# Mutating an antibody against an rRNA maturation factor

The target was an rRNA maturation factor from the Microgenomates group.

Target sequence: MIRILITRQARYPTDIRELRERVKTTLTKQGVGQAEVSVALVGERKMRELAQKYLGESSKYPVHEVLSFPSSGDIAFPDSGKLTQLGDIVICYPEARKIAIKRNRMMDDVIGELAQHATLHLLGIHHD

Starting antibody Fv, numbered sequentially along each chain: VH: QITLKESGPTLVKPTQTLTLTCTVSGFSLTDYWIHWIRQPPGKALEWLGVIDDDDETDYNAAFMSRLTITKDNSKNQVVLTMNNMDPVDTATYYCARIDLFQPFMDYWGQGTLVTVSS VL: DIQMTQSPSSLSASVGDRVTITCKASQDIDVELAWYQQKPGKAPKLLIYDASFRYTGVPDRFSGSGYGTDFTFTISSLQPEDIATYFCQQYYKEPWTFGQGTKLEIK

The two are predicted to dock like this:
Amino acid sequence: MIRILITRQARYPTDIRELRERVKTTLTKQGVGQAEVSVALVGERKMRELAQKYLGESSKYPVHEVLSFPSSGDIAFPDSGKLTQLGDIVICYPEARKIAIKRNRMMDDVIGELAQHATLHLLGIHHD
Amino acid sequence: QITLKESGPTLVKPTQTLTLTCTVSGFSLTDYWIHWIRQPPGKALEWLGVIDDDDETDYNAAFMSRLTITKDNSKNQVVLTMNNMDPVDTATYYCARIDLFQPFMDYWGQGTLVTVSS
Amino acid sequence: DIQMTQSPSSLSASVGDRVTITCKASQDIDVELAWYQQKPGKAPKLLIYDASFRYTGVPDRFSGSGYGTDFTFTISSLQPEDIATYFCQQYYKEPWTFGQGTKLEIK
């Protein structure tokens, strides 16, 4: 069972079903059948704050379009098996918009690609 | 221990402005969003609005013209202001939280009943 | 706004009975639905999130299912302490909206 939690504000419109499916498909293609992943869509200010807080980056660094924060741990349910909490994905909506405009891409396609990349990163997989 | 507590007047006259304070403990307002919800007697819960971890707000359009949510992270307080109160606004008012990564309200305050009457 | 309609509005059952409550959304909300328990004079308590996942510490007699517009909440074996009103709530699209509630009583 794969659980994908998505948090976003109304000012960051997102196709939730497409995003959830993109992350789920990425996990299943890598042989993951039991996991929990969260995805948050945030603004530039929050992304800078997270990069400073968790990565030690100064305000001089360019704003990240996506970050992933791996975690380790199981989520136990009283009547079922355990879900592995893989970690959190954070997507900067304004940066994704810049990519979409520059490359003439649909916004949900860019968000999906960033989420896929971050999902692989949570698994320790790097694809250039 | 995680707590949220609503405080403010329990009786308000029609046309007056309501101000309620949600005081939180056990978590940081820089990591969590605070929602305001009310429940009129014998009726369904109504979502009023949210202030996020970045101080941005969204309001229910039905209340948007008279509703303001603000916060002070250093005081662990979120403030609801609702102008031009009417007897139909009589309800129990709640604050509740969600975190950036879990889009559901896991902790609620106890609620405070506000009666609007002459 | 997304309307959430619960059935039934009230229900009377015996200890040990299987209880089923349904919630219908006026449009597709994927799985972004929660179930709450509210006892008189108390705040709602979260039981189920994302249609089917039990929140921490929730007994396994409580379960949920559904996708899209049709959702079901089940108590597999009713206990005396389960007397409460139960609500569904969607968080797919603002404004967040709640079902009217189902008042559960013990015979």

All structures and binding changes were computed from modelled interfaces, not measured.

1. Carrying heavy F101G and light Y92F, the antibody was predicted to bind far worse than the starting template. Heavy F101, in CDR-H3, had rested against target S38, A40, D88 and V90, while light Y92, in CDR-L3, had met target I16 and formed a backbone hydrogen bond with R8. Stripping away the heavy-chain ring was the more drastic change, but the variant could not be placed reliably, and neither mutation was isolated.

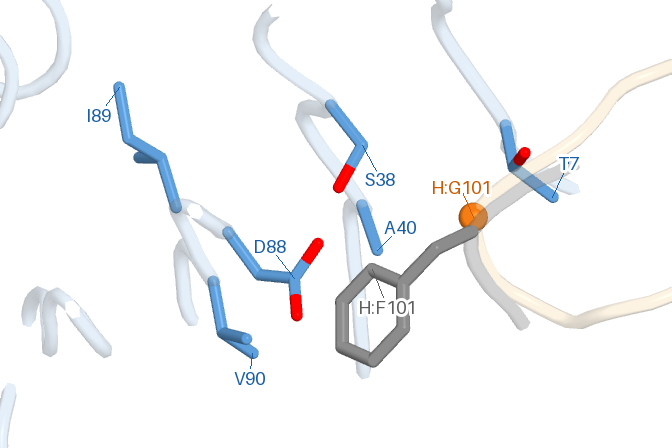
Heavy F101G beside target S38, A40, D88 and V90, with the old side chain gray, the new one orange and target residues blue. Each close-up shows one of several predicted models, with close polar atoms joined by dashes; the text counts only contacts that most of the models share.

2. Introducing heavy W33N brought a decline in predicted binding. The CDR-H1 tryptophan had covered target T7, R8 and Q9, whereas asparagine, probably too small to span them, held no lasting contact. The salt bridge from heavy D54 to target R45 also disappeared.

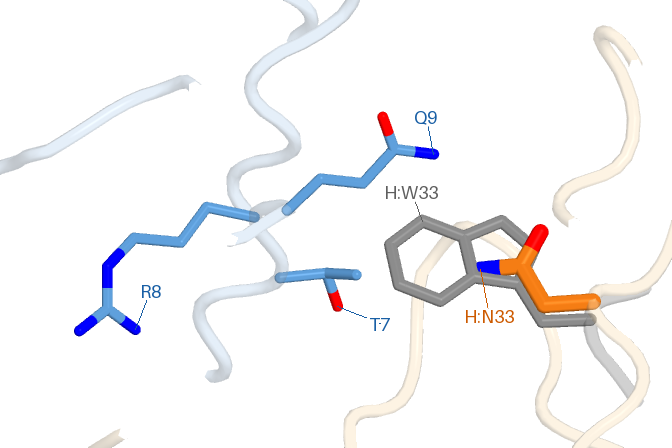
Heavy W33N beside target T7, R8 and Q9.

3. Against the template, heavy I98L likely won on binding, as modelled. Isoleucine at this CDR-H3 position had made no stable contact, and leucine only grazed target T7. Elsewhere, heavy D31 came near the similarly charged target E49. These contacts did not explain the gain. The variant became the template.

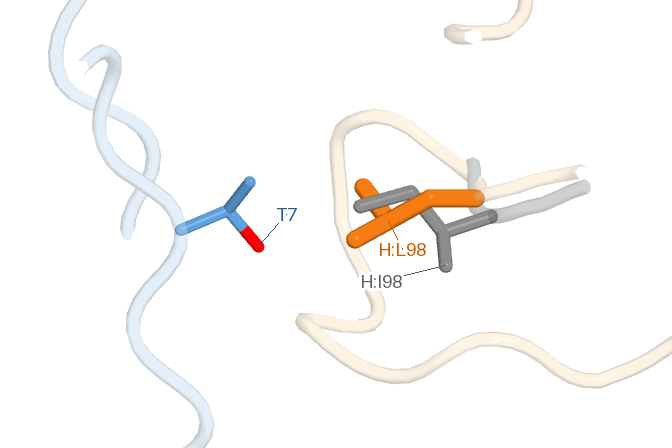
Heavy I98L beside target T7.

4. For heavy L100F with light V31P, predicted binding was about steady. In CDR-H3, phenylalanine kept leucine's backbone hydrogen bond to target T7 and its contacts with A40, V42 and K46, and also reached L50. In CDR-L1, proline lay more fully against target R20, while light Y67 lost its hydrogen bond to target R17. Neither mutation was kept.

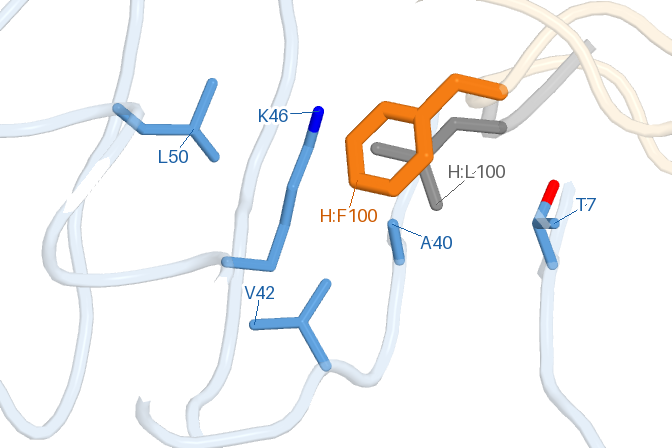
Heavy L100F among target T7, A40, V42, K46 and L50.

5. When binding was computed for heavy L98V with heavy F101R, the result was a large loss relative to the template. Valine gave up the faint contact with target T7. Arginine formed a salt bridge with target D88 but left S38, A40 and V90, suggesting that a charge pair could not replace a ring on this partly nonpolar surface, although valine may have contributed.

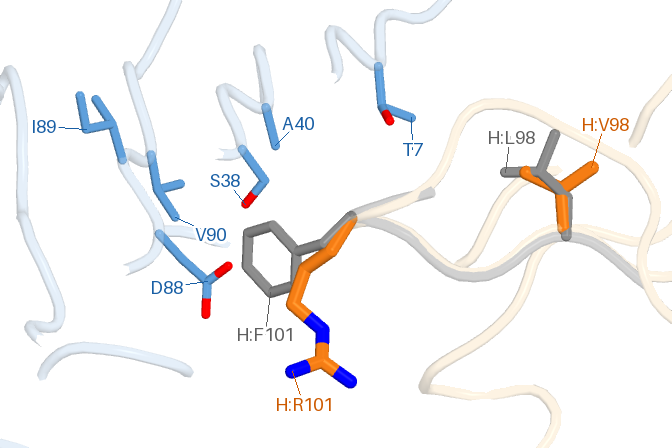
Heavy F101R and L98V with target T7, S38, A40, D88 and V90.

6. Relative to the template, heavy P103M made the predicted interaction far weaker. The CDR-H3 proline had fitted against target strand residues L5, I6 and T7; methionine retained only T7. Proline's compact ring probably both matched the strand and held the loop in shape.

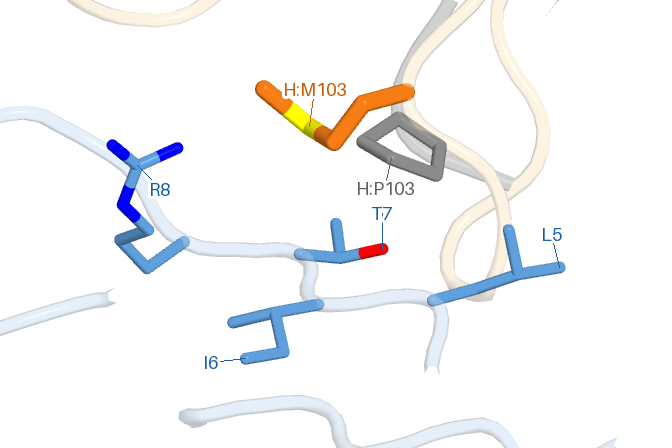
Heavy P103M beside target L5, I6, T7 and R8.

7. Carrying heavy D52E and light V31W, the antibody bound far worse in the prediction. In CDR-H2, glutamate preserved the hydrogen bond to target Q9 and the salt bridge to R11, but nearby heavy D54 lost its pairing with target R45. Tryptophan leaned on target R20, which valine had only brushed. The longer acid may have disturbed its loop, though the two effects were not separated.

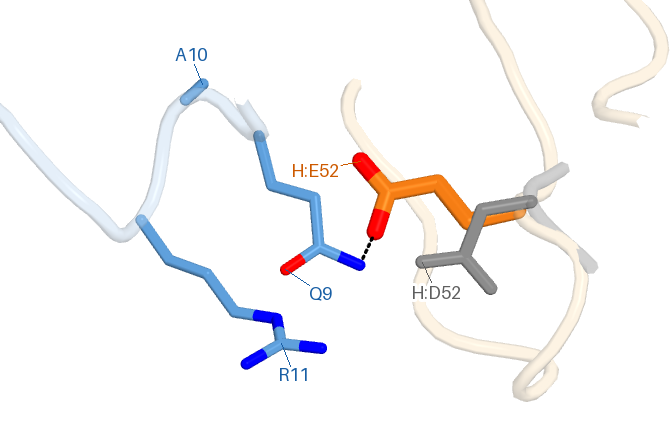
Heavy D52E beside target Q9, A10 and R11.

8. Introducing heavy Q102L with heavy P103M produced a steep decline in predicted binding. In CDR-H3, the glutamine had made a backbone hydrogen bond to target T7. The variant's structure was too uncertain to read, but the proline mutation alone had sufficed for a large computed loss in step 6.

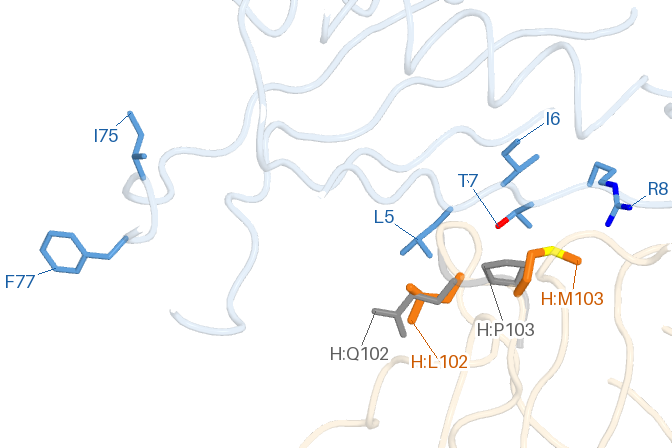
Heavy Q102L and P103M near target L5, I6, T7 and R8.

9. Against the template, heavy T30S with heavy W33Y likely lost on modelled binding. Serine preserved the CDR-H1 backbone hydrogen bond to target K46. Tyrosine hydrogen-bonded to target Q9 but no longer covered T7 and R8, and heavy D52 lost its own bond to that glutamine. Together with step 2, this suggested a need for tryptophan's broad face.

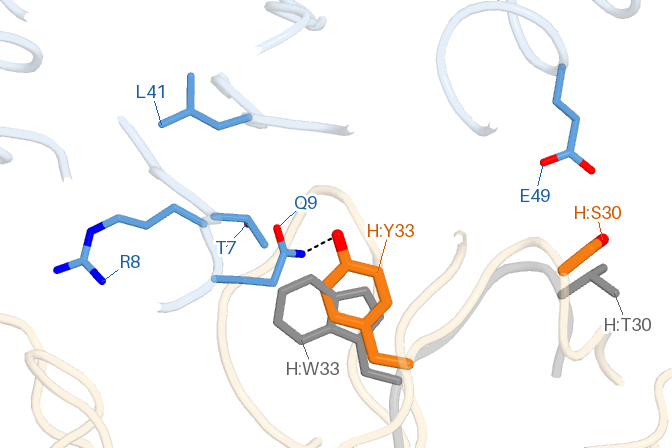
Heavy T30S and W33Y with target T7, R8, Q9 and E49.

10. For heavy D53Q with light D28S, computed binding held roughly level, and the template stood. The CDR-H2 glutamine lost aspartate's salt bridge to target K46 but lay against K46 and V42; the CDR-L1 serine lost the bridge to target R17. Heavy D54 exchanged its bridge to target R45 for hydrogen bonds to the target backbone at G43 and R45, perhaps compensating.

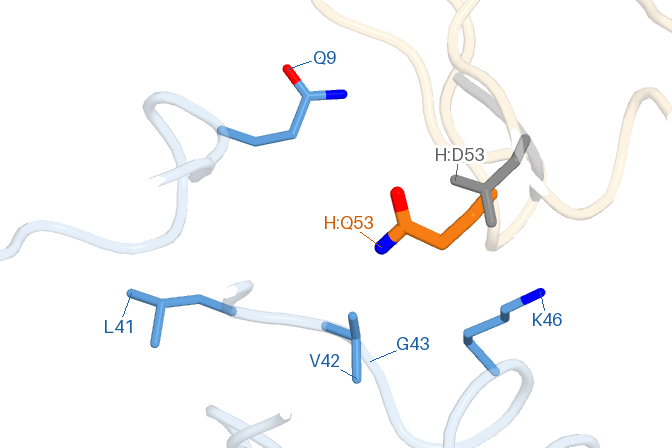
Heavy D53Q near target V42, G43 and K46.

11. Binding was examined for light V31I with light Y91K, and the prediction was near parity with the template. Isoleucine made fuller contact with target R20, while the glancing contact from light position 91, in CDR-L3, moved from target R8 to I6. Salt bridges from light E32 to target R8 and heavy D54 to target R45 vanished, apparently at little net cost. Neither mutation was retained.

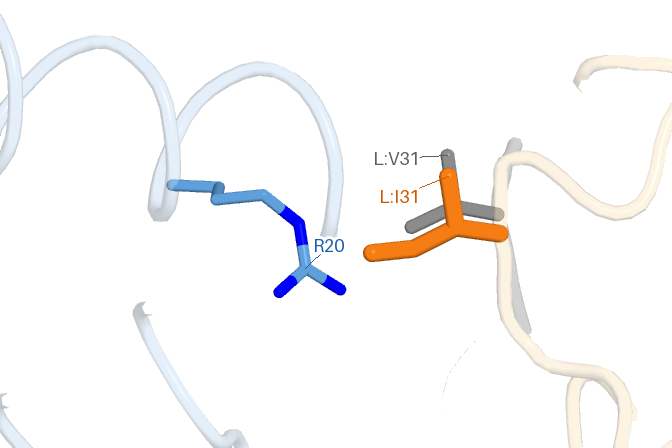
Light V31I beside target R20.

12. Relative to the template, heavy D52T with light R54K made the modelled interaction neither clearly stronger nor weaker. Threonine touched target Q9 but lacked aspartate's bonds to Q9 and R11. Heavy E56 and T57 formed new bonds with target R11, possibly making up the difference. Neither residue at light position 54, in CDR-L2, held a lasting contact. The template was unchanged.

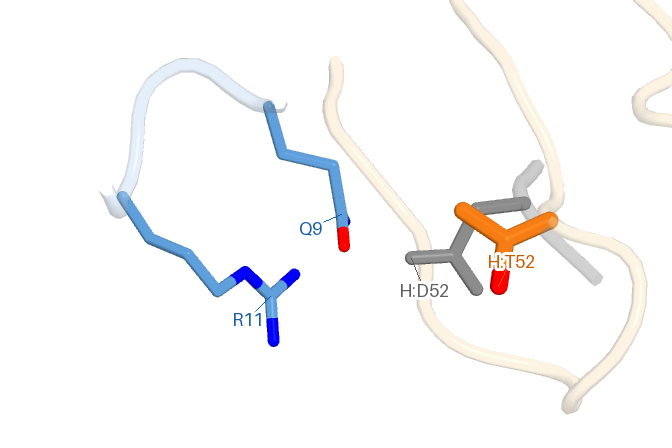
Heavy D52T beside target Q9 and R11.

13. Carrying light D30Y, the antibody was expected to bind much like the template. This CDR-L1 position traded salt bridges with target R17 and R20 for aromatic packing against both. Light E32 and Y67 also lost polar bonds to the target. The new packing seemed only to balance the losses, and the mutation was not adopted at this step.

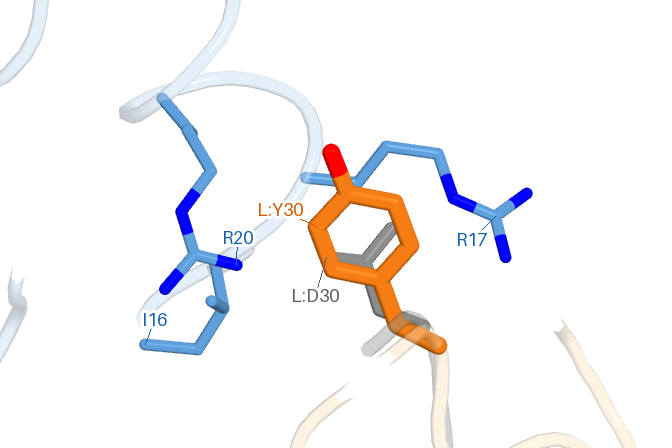
Light D30Y beside target I16, R17 and R20.

14. Introducing heavy D58N with heavy Q102R improved predicted binding. Arginine replaced the backbone hydrogen bond to target T7 with packing against L5 and a salt bridge to E36, partners suited to its long stem and positive tip. In CDR-H2, asparagine merely skimmed target A10, where aspartate had skimmed A10 and R11. The contacts pointed toward arginine, but neither mutation was tested alone. Both entered the template.

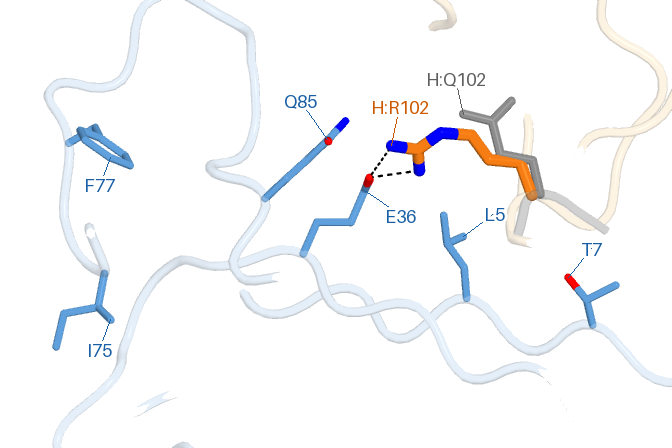
Heavy Q102R near target L5, T7 and E36.

15. Against the new template, light D30Y with light V31W was the likely winner in computed binding. Tyrosine lay against target I16 and R17, and tryptophan spread across I16, R17 and R20, while light positions 28 and 30 gave up their salt bridges. Adjacent rings plausibly suited the isoleucine and the flat faces of the arginines. Neither mutation had brought a predicted gain in its earlier setting (steps 7 and 13), so they may have cooperated, though the template had also changed. Both were carried forward.

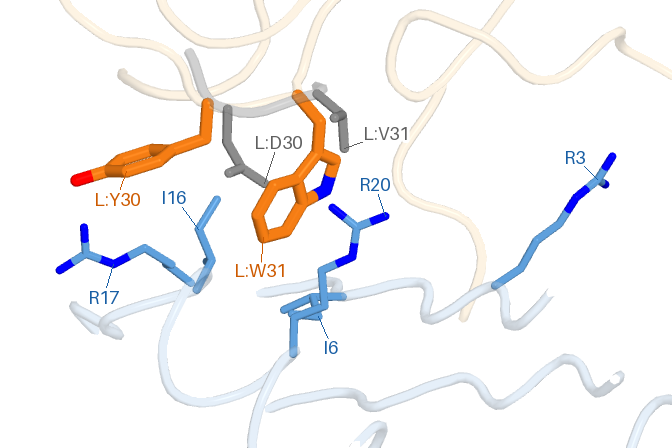
Light D30Y and V31W with target I16, R17 and R20.

16. For light F53M, predicted binding was lower. The CDR-L2 phenylalanine had rested on target M1 and R3, whereas methionine met target L83. Light Y30 and W31 both lost contact with target I16, and the tryptophan also left R17 for R3. The phenylalanine may therefore have helped seat the neighbouring loop as well.

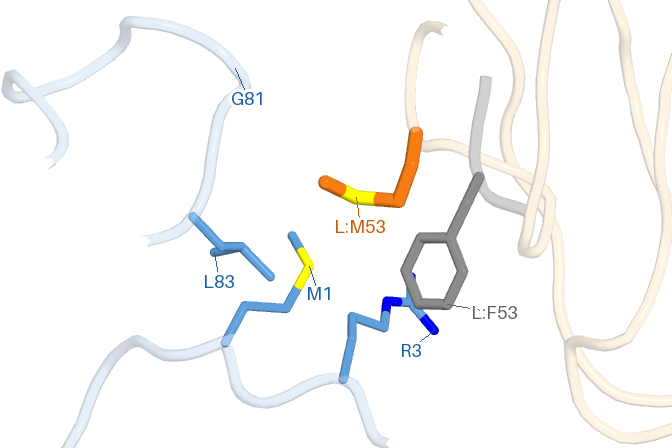
Light F53M near target M1, R3 and L83.

The best design was the template from step 15, combining heavy D58N, I98L and Q102R with light D30Y and V31W. It was predicted to bind far better than the starting antibody, through a confidently modelled interface.

Final sequence: VH: QITLKESGPTLVKPTQTLTLTCTVSGFSLTDYWIHWIRQPPGKALEWLGVIDDDDETNYNAAFMSRLTITKDNSKNQVVLTMNNMDPVDTATYYCARLDLFRPFMDYWGQGTLVTVSS VL: DIQMTQSPSSLSASVGDRVTITCKASQDIYWELAWYQQKPGKAPKLLIYDASFRYTGVPDRFSGSGYGTDFTFTISSLQPEDIATYFCQQYYKEPWTFGQGTKLEIK

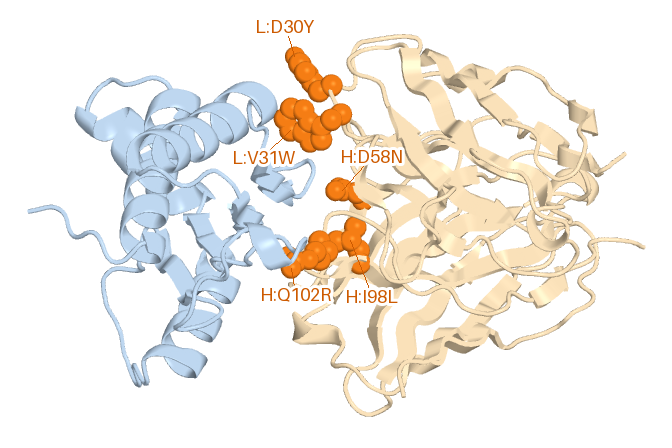
The final complex, with the target pale blue, the antibody pale orange and the mutated side chains as orange spheres.

The predictions favored a CDR-H3 fitted closely to the target's strands: heavy F101 over target A40 and V90, compact heavy P103 against target I6 and T7, and leucine at heavy 98. Heavy R102, introduced alongside heavy N58, supplied a positive partner for target E36. Around this core they favored aromatic surfaces, with heavy W33 across target T7 to Q9, light F53 on target M1 and R3, and light Y30 and W31 together on the target helix bearing I16, R17 and R20.

Several salt bridges to the target's basic residues appeared exchangeable, and extra bulk at heavy 100 showed no evident benefit. The predictions argued against shrinking heavy W33 or putting methionine at heavy 103 or light 53. Less certainly, because the mutations came in pairs, they also argued against removing the ring at heavy 101 or lengthening the acid at heavy 52.